# Nanobody variants against L-rhamnose mutarotase

An arginine in a loop of L-rhamnose mutarotase marked the binding site, offering a charged side chain and backbone hydrogen bonds beside a cluster of phenylalanines. The starting nanobody met this surface mainly through CDR3. All structures and binding changes were computed from a model's assessment of each interface, not measured.

Target sequence: MQRVAFQLCIKEGCEQAYDEAHRRVWPELISELRAAGVVEYSIFRRNQDLFLYMEVLSFDSFLQYLDESEVDRRWQQEMADLFVQVPSLRSGERFAMMNEVFHMSGQKTSTTDQERTNERMSSNGS

Starting nanobody: EVQLVESGGGLVQPGRSLTLSCAASGFTSDNYEIGWYRQAPGKQRELVAAINDVDTYYADSVKGRFTISRDNAKNSIYLQMNSLRPEDTALYYCAARLQGNPFLRYWGQGTQVTVSS

Co-folded model of the target and the binder:
Amino acid sequence: MQRVAFQLCIKEGCEQAYDEAHRRVWPELISELRAAGVVEYSIFRRNQDLFLYMEVLSFDSFLQYLDESEVDRRWQQEMADLFVQVPSLRSGERFAMMNEVFHMSGQKTSTTDQERTNERMSSNGS
Amino acid sequence: EVQLVESGGGLVQPGRSLTLSCAASGFTSDNYEIGWYRQAPGKQRELVAAINDVDTYYADSVKGRFTISRDNAKNSIYLQMNSLRPEDTALYYCAARLQGNPFLRYWGQGTQVTVSS
């Protein structure tokens, strides 16, 4: 299991188009991501800046799977003109990878613990 | 609709040179980065060299030996490979991606380079 985080950047004025596309991610793309070994995947946006976080069995295997995925190719073609280069991307890098500087493991929750946790999370501020 | 066709691979002796060519078509935008990747048997695919409108990139293992160049009039990208070594043996791919999207890539079918006595 690997935790991976990287940055992307979208063009000014493309915020709504980006968000709209991700409200209705294709079910077949979700299936491909799971087949590629993705366990968790979140995308956060502030203005043009994107932060992507995933938990994946193997990031290299995930990339190899997606390189051959027709579904992913079609999805990325739909997204094709929304992006600009991330300013922090170094020459030759494929991904603007972020270093993990802290991790605290989540506890497996029993049914009782899950009920209490859900109540607290509904009141969670930022 | 982006199409990439590689040529120029072959069998060469160590220390010799080869030039790979990549003919590209179907681009609707100028924002593509084009690169050469290679994959040796049992190894992962690696970026060897890349070129865009601003800069070039070379992997450390080829820096000083390989040169990437672009001819916009012919929509062609070249990889000049000098001082070839047996570890350069691989299937070489031309690939293009939109700048800023690391997932959207178009691949050629590959051209084999074999460096052997």
């Amino acid at each position: 299991m690997q935790r991976v985080a990287f940055q992307l950047c979208i063009k000014e004025g493309c915020e709504q188009a980006y968000d709209e596309a991700h409200r209705r991610v294709w079910p077949e793309l979700i299936s491909e991501l799971r087949a590629a070994g993705v366990v968790e995947y979140s995308i956060f946006r502030r203005n043009q800046d994107l932060f992507l976080y995933m938990e994946v069995l193997s990031f290299d295997s995930f990339l190899q799977y997606l390189d051959e995925s027709e579904v992913d190719r079609r999805w990325q073609q739909e997204m094709a003109d929304l992006f600009v280069q991330v300013p922090s991307l170094r020459s030759g890098e494929r991904f603007a990878m972020m270093n993990e500087v802290f991790h605290m493991s989540g506890q497996k929750t029993s049914t009782t613990d899950q009920e209490r946790t859900n109540e607290r999370m509904s009141s969670n501020g930022s | 609709e982006v199409q990439l066709v590689e040529s120029g691979g072959g069998l060469v002796q160590p220390g010799r040179s080869l030039t790979l060519s990549c003919a590209a078509s179907g681009f609707t935008s100028d924002n593509y980065e084009i690169g050469w990747y290679r994959q040796a048997p049992g190894k992962q695919r690696e970026l060897v060299a890349a070129i865009n409108d601003v800069d070039t990139y070379y992997a450390d293992s080829v820096k000083g030996r390989f040169t990437i160049s672009r001819d916009n009039a012919k929509n062609s990208i070249y990889l000049q490979m000098n001082s070839l070594r047996p570890e350069d043996t691989a299937l070489y791919y031309c690939a293009a991606r939109l700048q800023g999207n690391p997932f959207l890539r178009y691949w050629g079918q590959g051209t084999q380079v074999t460096v052997s006595s």

Numbering ran sequentially along each chain, without an antibody scheme. The best design at each stage, the incumbent, was the parent of the next mutant.

1. R105S in CDR3 left predicted binding about the same. The binder's Arg105 had formed a salt bridge with target Asp67 while lying against the like-charged target Arg94. Serine hydrogen-bonded to Asp67 and left Arg94, so lost attraction and relieved repulsion may have balanced. The starting design remained the incumbent.

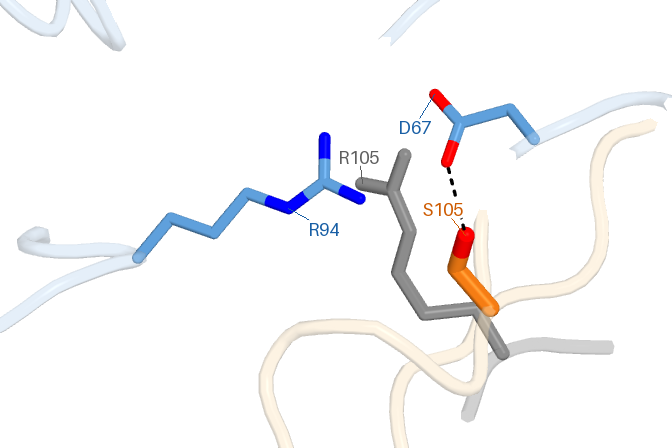
R105S near target Asp67 and Arg94, with the old side chain gray, the new one orange and target residues blue. In every panel, a dashed line is a polar contact in that particular model; the text follows the consensus of the predictions, so the two can differ.

2. G100M, F103M and R105Q together made no clear difference to predicted binding and were not kept. Met100 rested on target Phe83, Val84 and Gln85, which glycine had only grazed. Met103 retained most of the phenylalanine's largely hydrophobic pocket but lost target Leu66, and Gln105 gave up the salt bridge. Gains and losses may have cancelled.

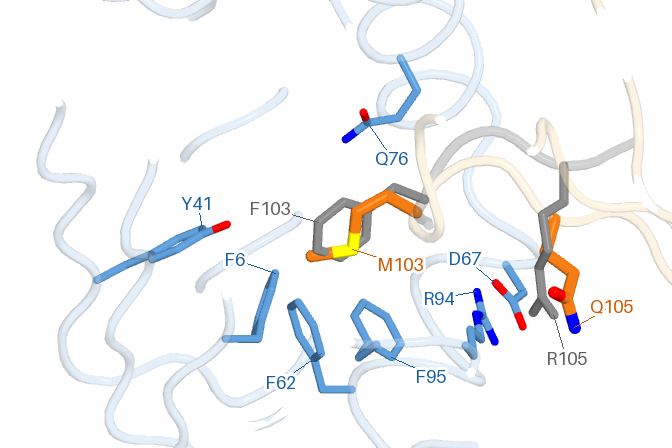
F103M and R105Q with target Phe6, Phe62, Asp67, Arg94 and Phe95.

3. G100F was predicted to weaken binding and was dropped. The binder's Gly100 had lain at the edge of target Leu8, Phe83, Val84 and Gln85. The mutant could not be placed reliably, so contacts offered no explanation, although a rigid phenyl ring may have fitted this spot poorly.

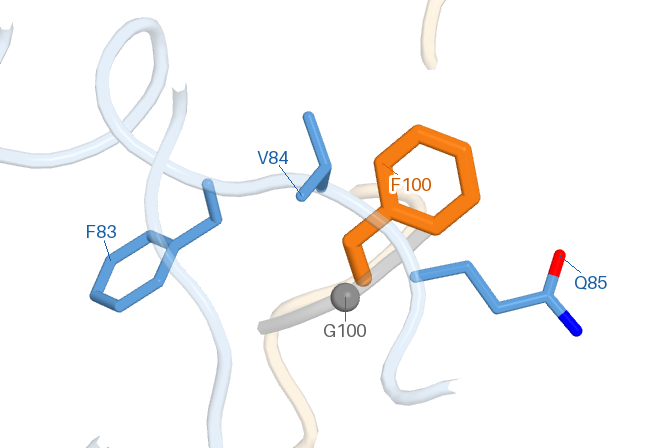
G100F beside target Phe83, Val84 and Gln85.

4. R97T strengthened predicted binding and gave a new incumbent. Arg97, at the base of CDR3, had hydrogen-bonded to the backbone of target Arg94, whereas threonine made no lasting contact. The gain therefore had no obvious source in the contacts. Removing a bulky positive side chain near the target's arginine was one plausible cause.

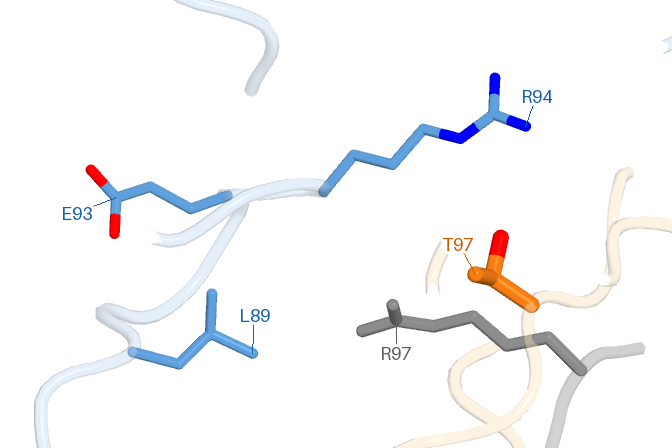
R97T near target Leu89, Glu93 and Arg94.

5. With Y57I in CDR2 and L98W and P102A in CDR3, predicted binding was weaker. Trp98 added target Phe83 to the existing contact with Ala80, but Ile57 lost target Ser91 and Ala102 lost target Leu8. Framework Leu47 also parted from target Gly92. These scattered packing losses may have outweighed the larger ring, and the incumbent stood.

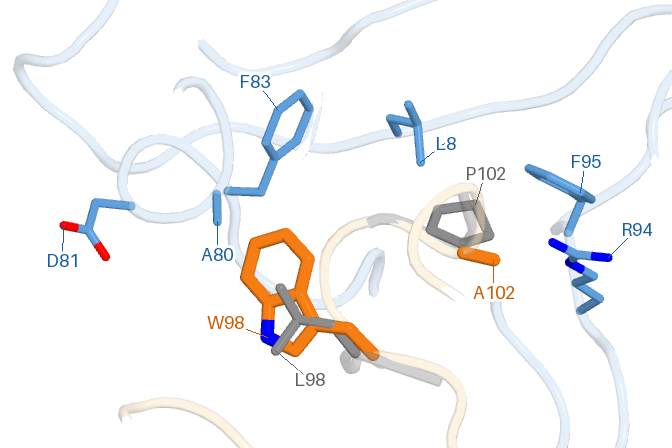
P102A and L98W with target Leu8, Ala80, Phe83, Arg94 and Phe95.

6. E33D in CDR1, combined with L98N and F103Y, was predicted to improve binding, and all three were carried forward. Asp33 hydrogen-bonded to target Ser91 and the Gly92 backbone, where glutamate had made no stable contact. The backbones of binder Ala50 and Ile51 also bonded to Ser91. Tyr103 traded packing against target Phe6 for a hydrogen bond to Tyr41, while Asn98 let go of target Ala80. The added polar contacts may have helped, but no single substitution could be credited.

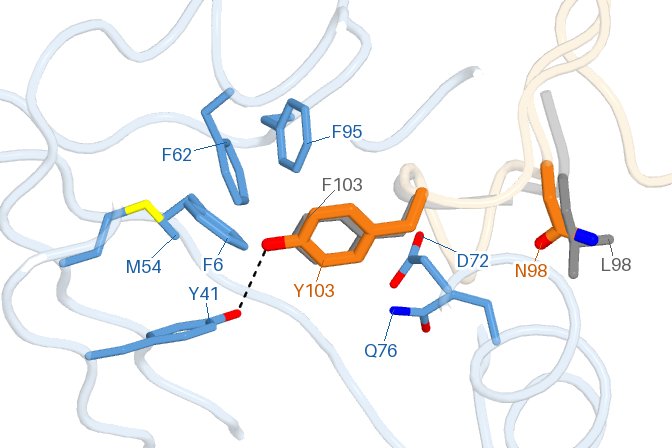
F103Y and L98N with target Phe6, Tyr41, Phe62, Gln76 and Phe95.

7. After G100H and N101S, predicted binding was essentially unchanged. His100 lay along target Phe83, Val84 and Gln85 and hydrogen-bonded to the Phe83 backbone. Ser101 touched target Ala80 but lacked asparagine's hydrogen bond to Gln76 and its packing against Phe83. One position perhaps repaid what the other lost, and neither substitution was retained.

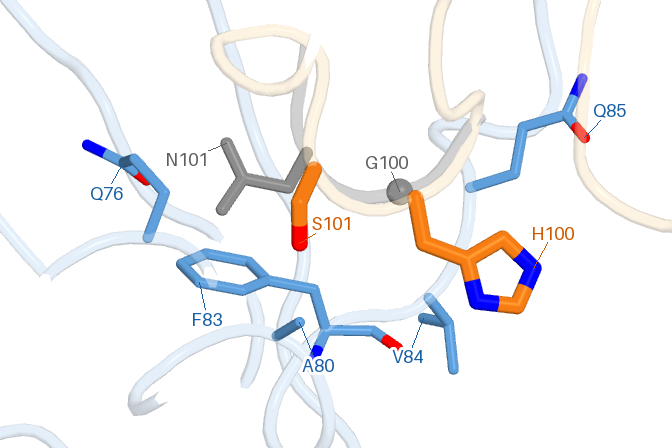
G100H and N101S beside target Gln76, Ala80, Phe83, Val84 and Gln85.

8. T56I in CDR2 and Y106N in CDR3 impaired predicted binding and were set aside. Binder position 56 only brushed target Ser91 with either side chain. Tyr106 had leaned on target Arg73, a contact the shorter asparagine did not maintain, and binder Asn101 lost its packing against target Gln76. Loss of the aromatic ring seemed the likelier cause, though it was not tested alone.

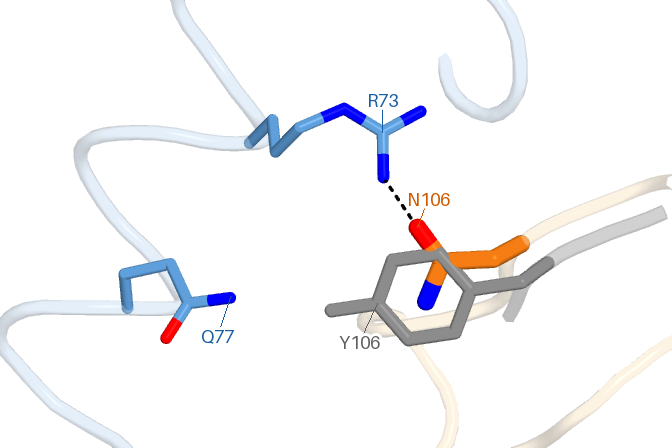
Y106N near target Arg73 and Gln77.

9. G100K with Y103F was predicted to strengthen binding, and this mutant became the incumbent. Lysine laid its long side chain against target Phe83 and Val84, supplying surface that glycine lacked. The restored Phe103 gave up the hydrogen bond to target Tyr41 and regained Phe6, so the hydroxyl appeared dispensable. Elsewhere, framework Trp107 gained a hydrogen bond to target Asp67.

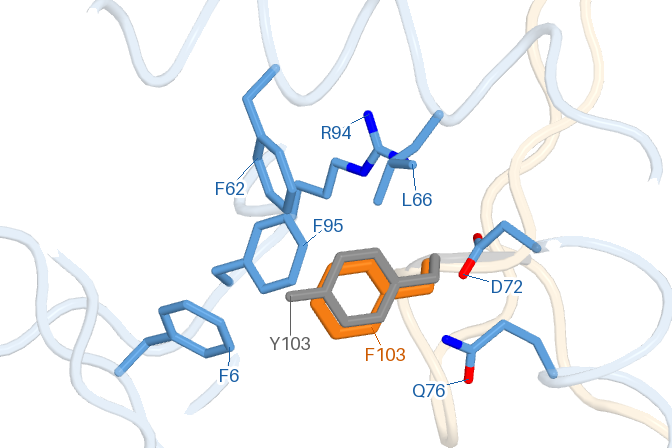
Y103F among target Phe6, Phe62, Leu66, Gln76 and Phe95.

10. F103Q, R105D and Y106D made predicted binding far weaker and were discarded. In the incumbent, these positions had contacted the target's aromatic pocket, its Asp67 and Arg94, and its Arg73, respectively. No dependable arrangement emerged for the mutant. A polar amide in the pocket and new acids near Asp67 were plausible liabilities, but only as inferences.

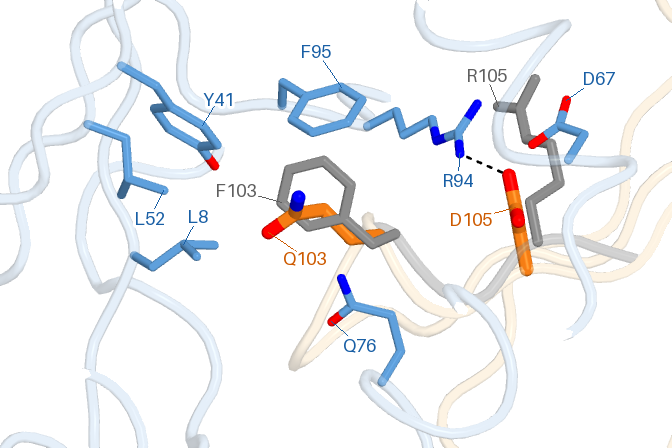
F103Q and R105D with target Tyr41, Asp67, Gln76, Arg94 and Phe95.

11. Predicted binding was weaker with K100V and Y106F, leaving the incumbent in place. Valine still touched target Phe83 and Val84 and added Gln85, while Phe106 stayed against target Arg73. Packing thus did not explain the decline. The lysine's charge and reach, or the tyrosine's hydroxyl, may have mattered.

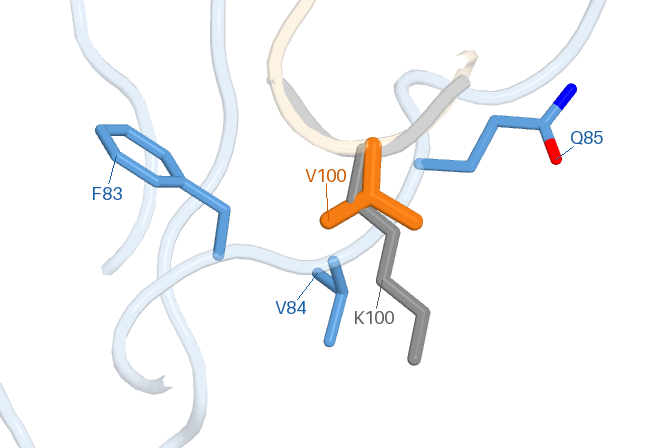
K100V beside target Phe83, Val84 and Gln85.

12. D33E and N98L, both returns to starting residues, improved predicted binding and were adopted. Glu33 kept the hydrogen bond to the target's Gly92 backbone but released Ser91, and Leu98 only skimmed target Ala80. In CDR2, a hydrogen bond from Asn52 to target Ser91 replaced those from the binder's backbone, and Tyr57 regained target Gly92. The contacts were rearranged more than enriched, leaving the cause uncertain.

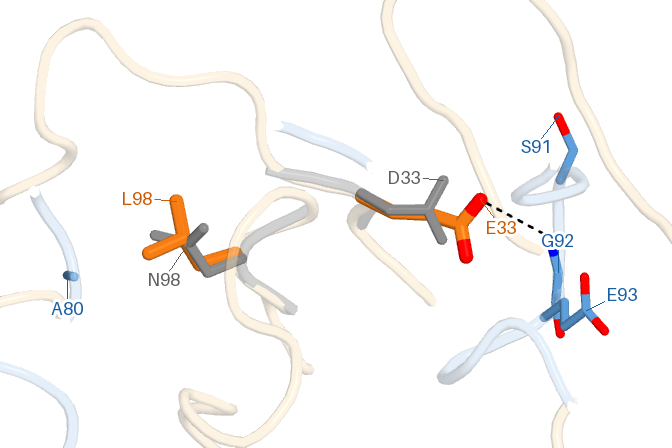
D33E and N98L with target Ala80, Ser91, Gly92 and Glu93.

13. Q99G and N101L in CDR3 were predicted to weaken binding greatly and were not kept. Glycine lost most of Gln99's contact with target Gln85. Leu101 touched target Gln76, Met79, Ala80 and Phe83, but could not reproduce asparagine's hydrogen bonds to the Gln76 side chain and backbone. Binder Glu33, Leu47 and Asn52 also lost their contacts with target Ser91 and Gly92, suggesting a disturbance beyond CDR3.

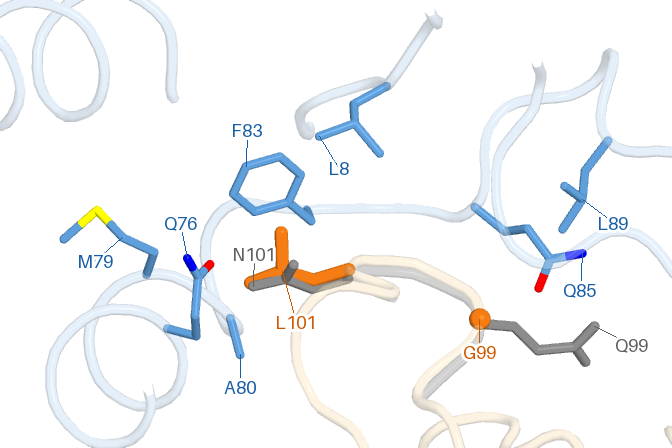
N101L and Q99G near target Gln76, Met79, Ala80, Phe83 and Gln85.

14. N101A and R105K gave weaker predicted binding, and the incumbent held. Ala101 touched only target Ala80, without the bonds to Gln76 or the packing against Phe83. Lys105 remained beside the like-charged target Arg94 and made a backbone hydrogen bond to target Arg73. Because position 105 kept its charge, the missing amide at 101 seemed the more probable cause.

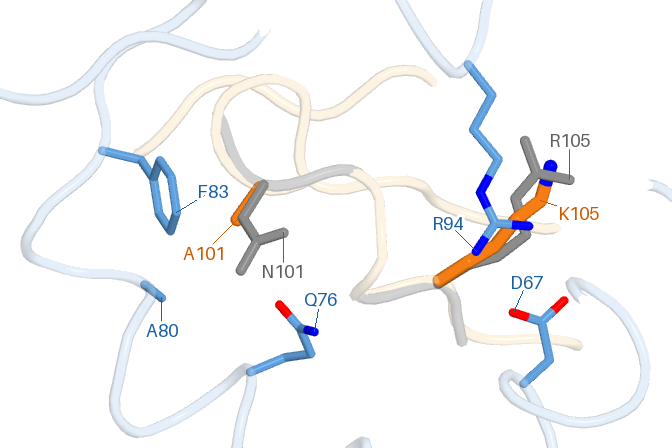
R105K and N101A with target Asp67, Gln76, Ala80, Phe83 and Arg94.

15. N52L in CDR2 and P102Q in CDR3 were predicted to impair binding and were dropped. The binder's new leucine could not hydrogen-bond to target Ser91. Gln102 kept proline's contacts and added target Leu89 and a bond to the Arg94 backbone, but neighbouring Asn101 lost its bond to the target's Gln76 backbone. Proline's rigidity may have helped to position CDR3, although the loss in CDR2 could also have accounted for the result.

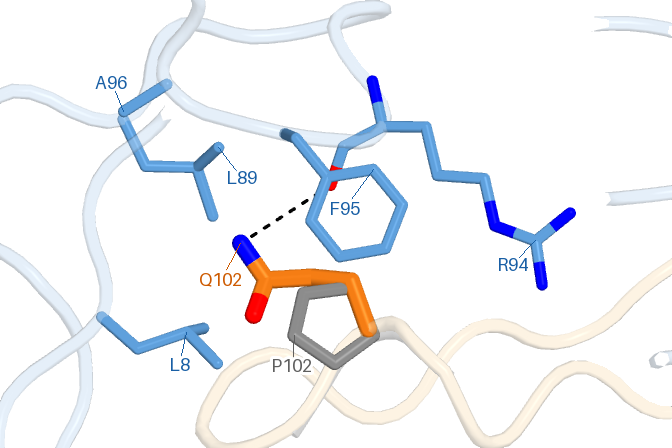
P102Q beside target Leu8, Leu89, Arg94 and Phe95.

16. With P102W, F103Q and L104Q, predicted binding was far weaker. Trp102 took over much of the pocket that Phe103 had filled, Gln103 lay against target Arg94 instead, and Gln104 lost most of leucine's packing along target Arg73, Gln76 and Gln77. A salt bridge from binder Lys100 to target Asp81 also disappeared. Filling the pocket from the adjacent position apparently did not compensate, and the mutant was rejected.

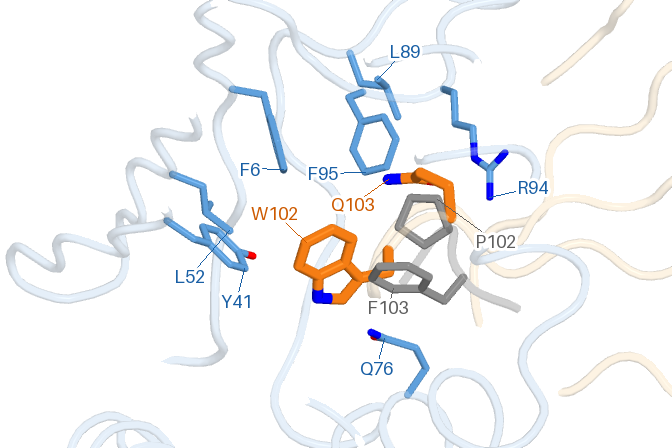
F103Q and P102W, with the old binder laid onto the new pose, near target Phe6, Tyr41, Gln76, Arg94 and Phe95.

17. N101Q had little effect on predicted binding and was not adopted. The longer amide still hydrogen-bonded to target Gln76 and touched Phe83, exchanging the bond to the Gln76 backbone for packing against that residue. Either amide seemed to suit this position.

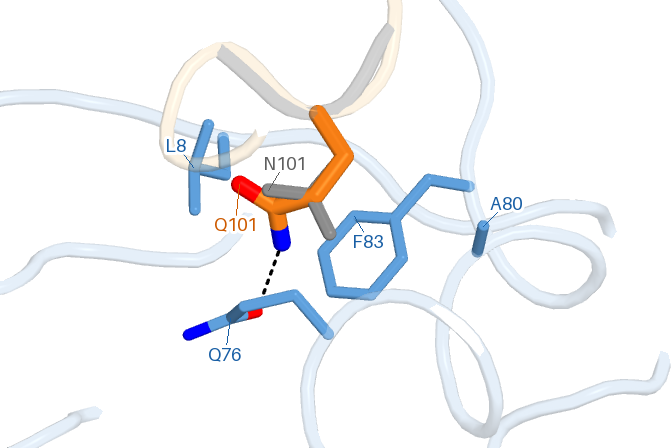
N101Q near target Leu8, Gln76, Ala80 and Phe83.

Mutant 12 was the best design overall, with a confidently modelled interface and far stronger predicted binding than the start. After the reversions, it differed from the start only by R97T and G100K.

Final nanobody: EVQLVESGGGLVQPGRSLTLSCAASGFTSDNYEIGWYRQAPGKQRELVAAINDVDTYYADSVKGRFTISRDNAKNSIYLQMNSLRPEDTALYYCAATLQKNPFLRYWGQGTQVTVSS

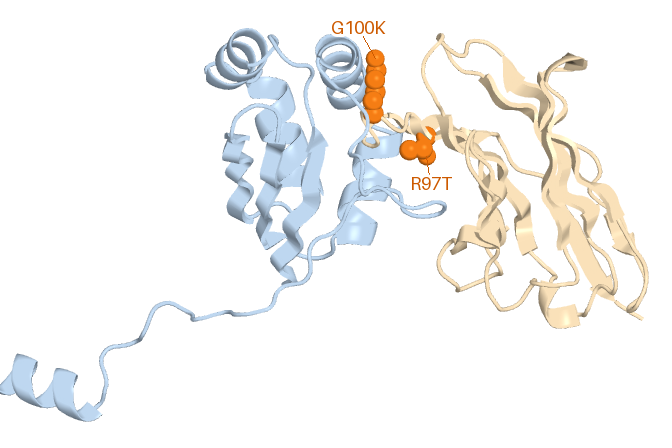
The final complex, with the target pale blue, the binder pale orange and the side chains that differ from the start as orange spheres.

The predictions favored a CDR3 anchored by a large hydrophobic residue at 103, among target Phe6, Phe62, Leu66 and Phe95. Phenylalanine served in the best design, and tyrosine and methionine were tolerated alongside other substitutions. Around that anchor, they favored an amide at 101 for target Gln76, proline at 102 against target Arg94, and Leu104 and Tyr106 along the target's helix at Arg73 and Gln77. Threonine was preferred to arginine at 97. Lysine suited position 100, where it combined packing against target Phe83 and Val84 with a salt bridge to Asp81, despite the nearby target Lys11. Binder Glu33, Asn52 and Tyr57 held the target's loop at Ser91 and Gly92, while position 105 did not need its positive charge.

The predictions disfavored phenylalanine at 100. With less certainty, because the substitutions came in groups, they also disfavored nonpolar residues at 101, replacement of Pro102 or Tyr106, glutamine at 103, and acids at 105 and 106.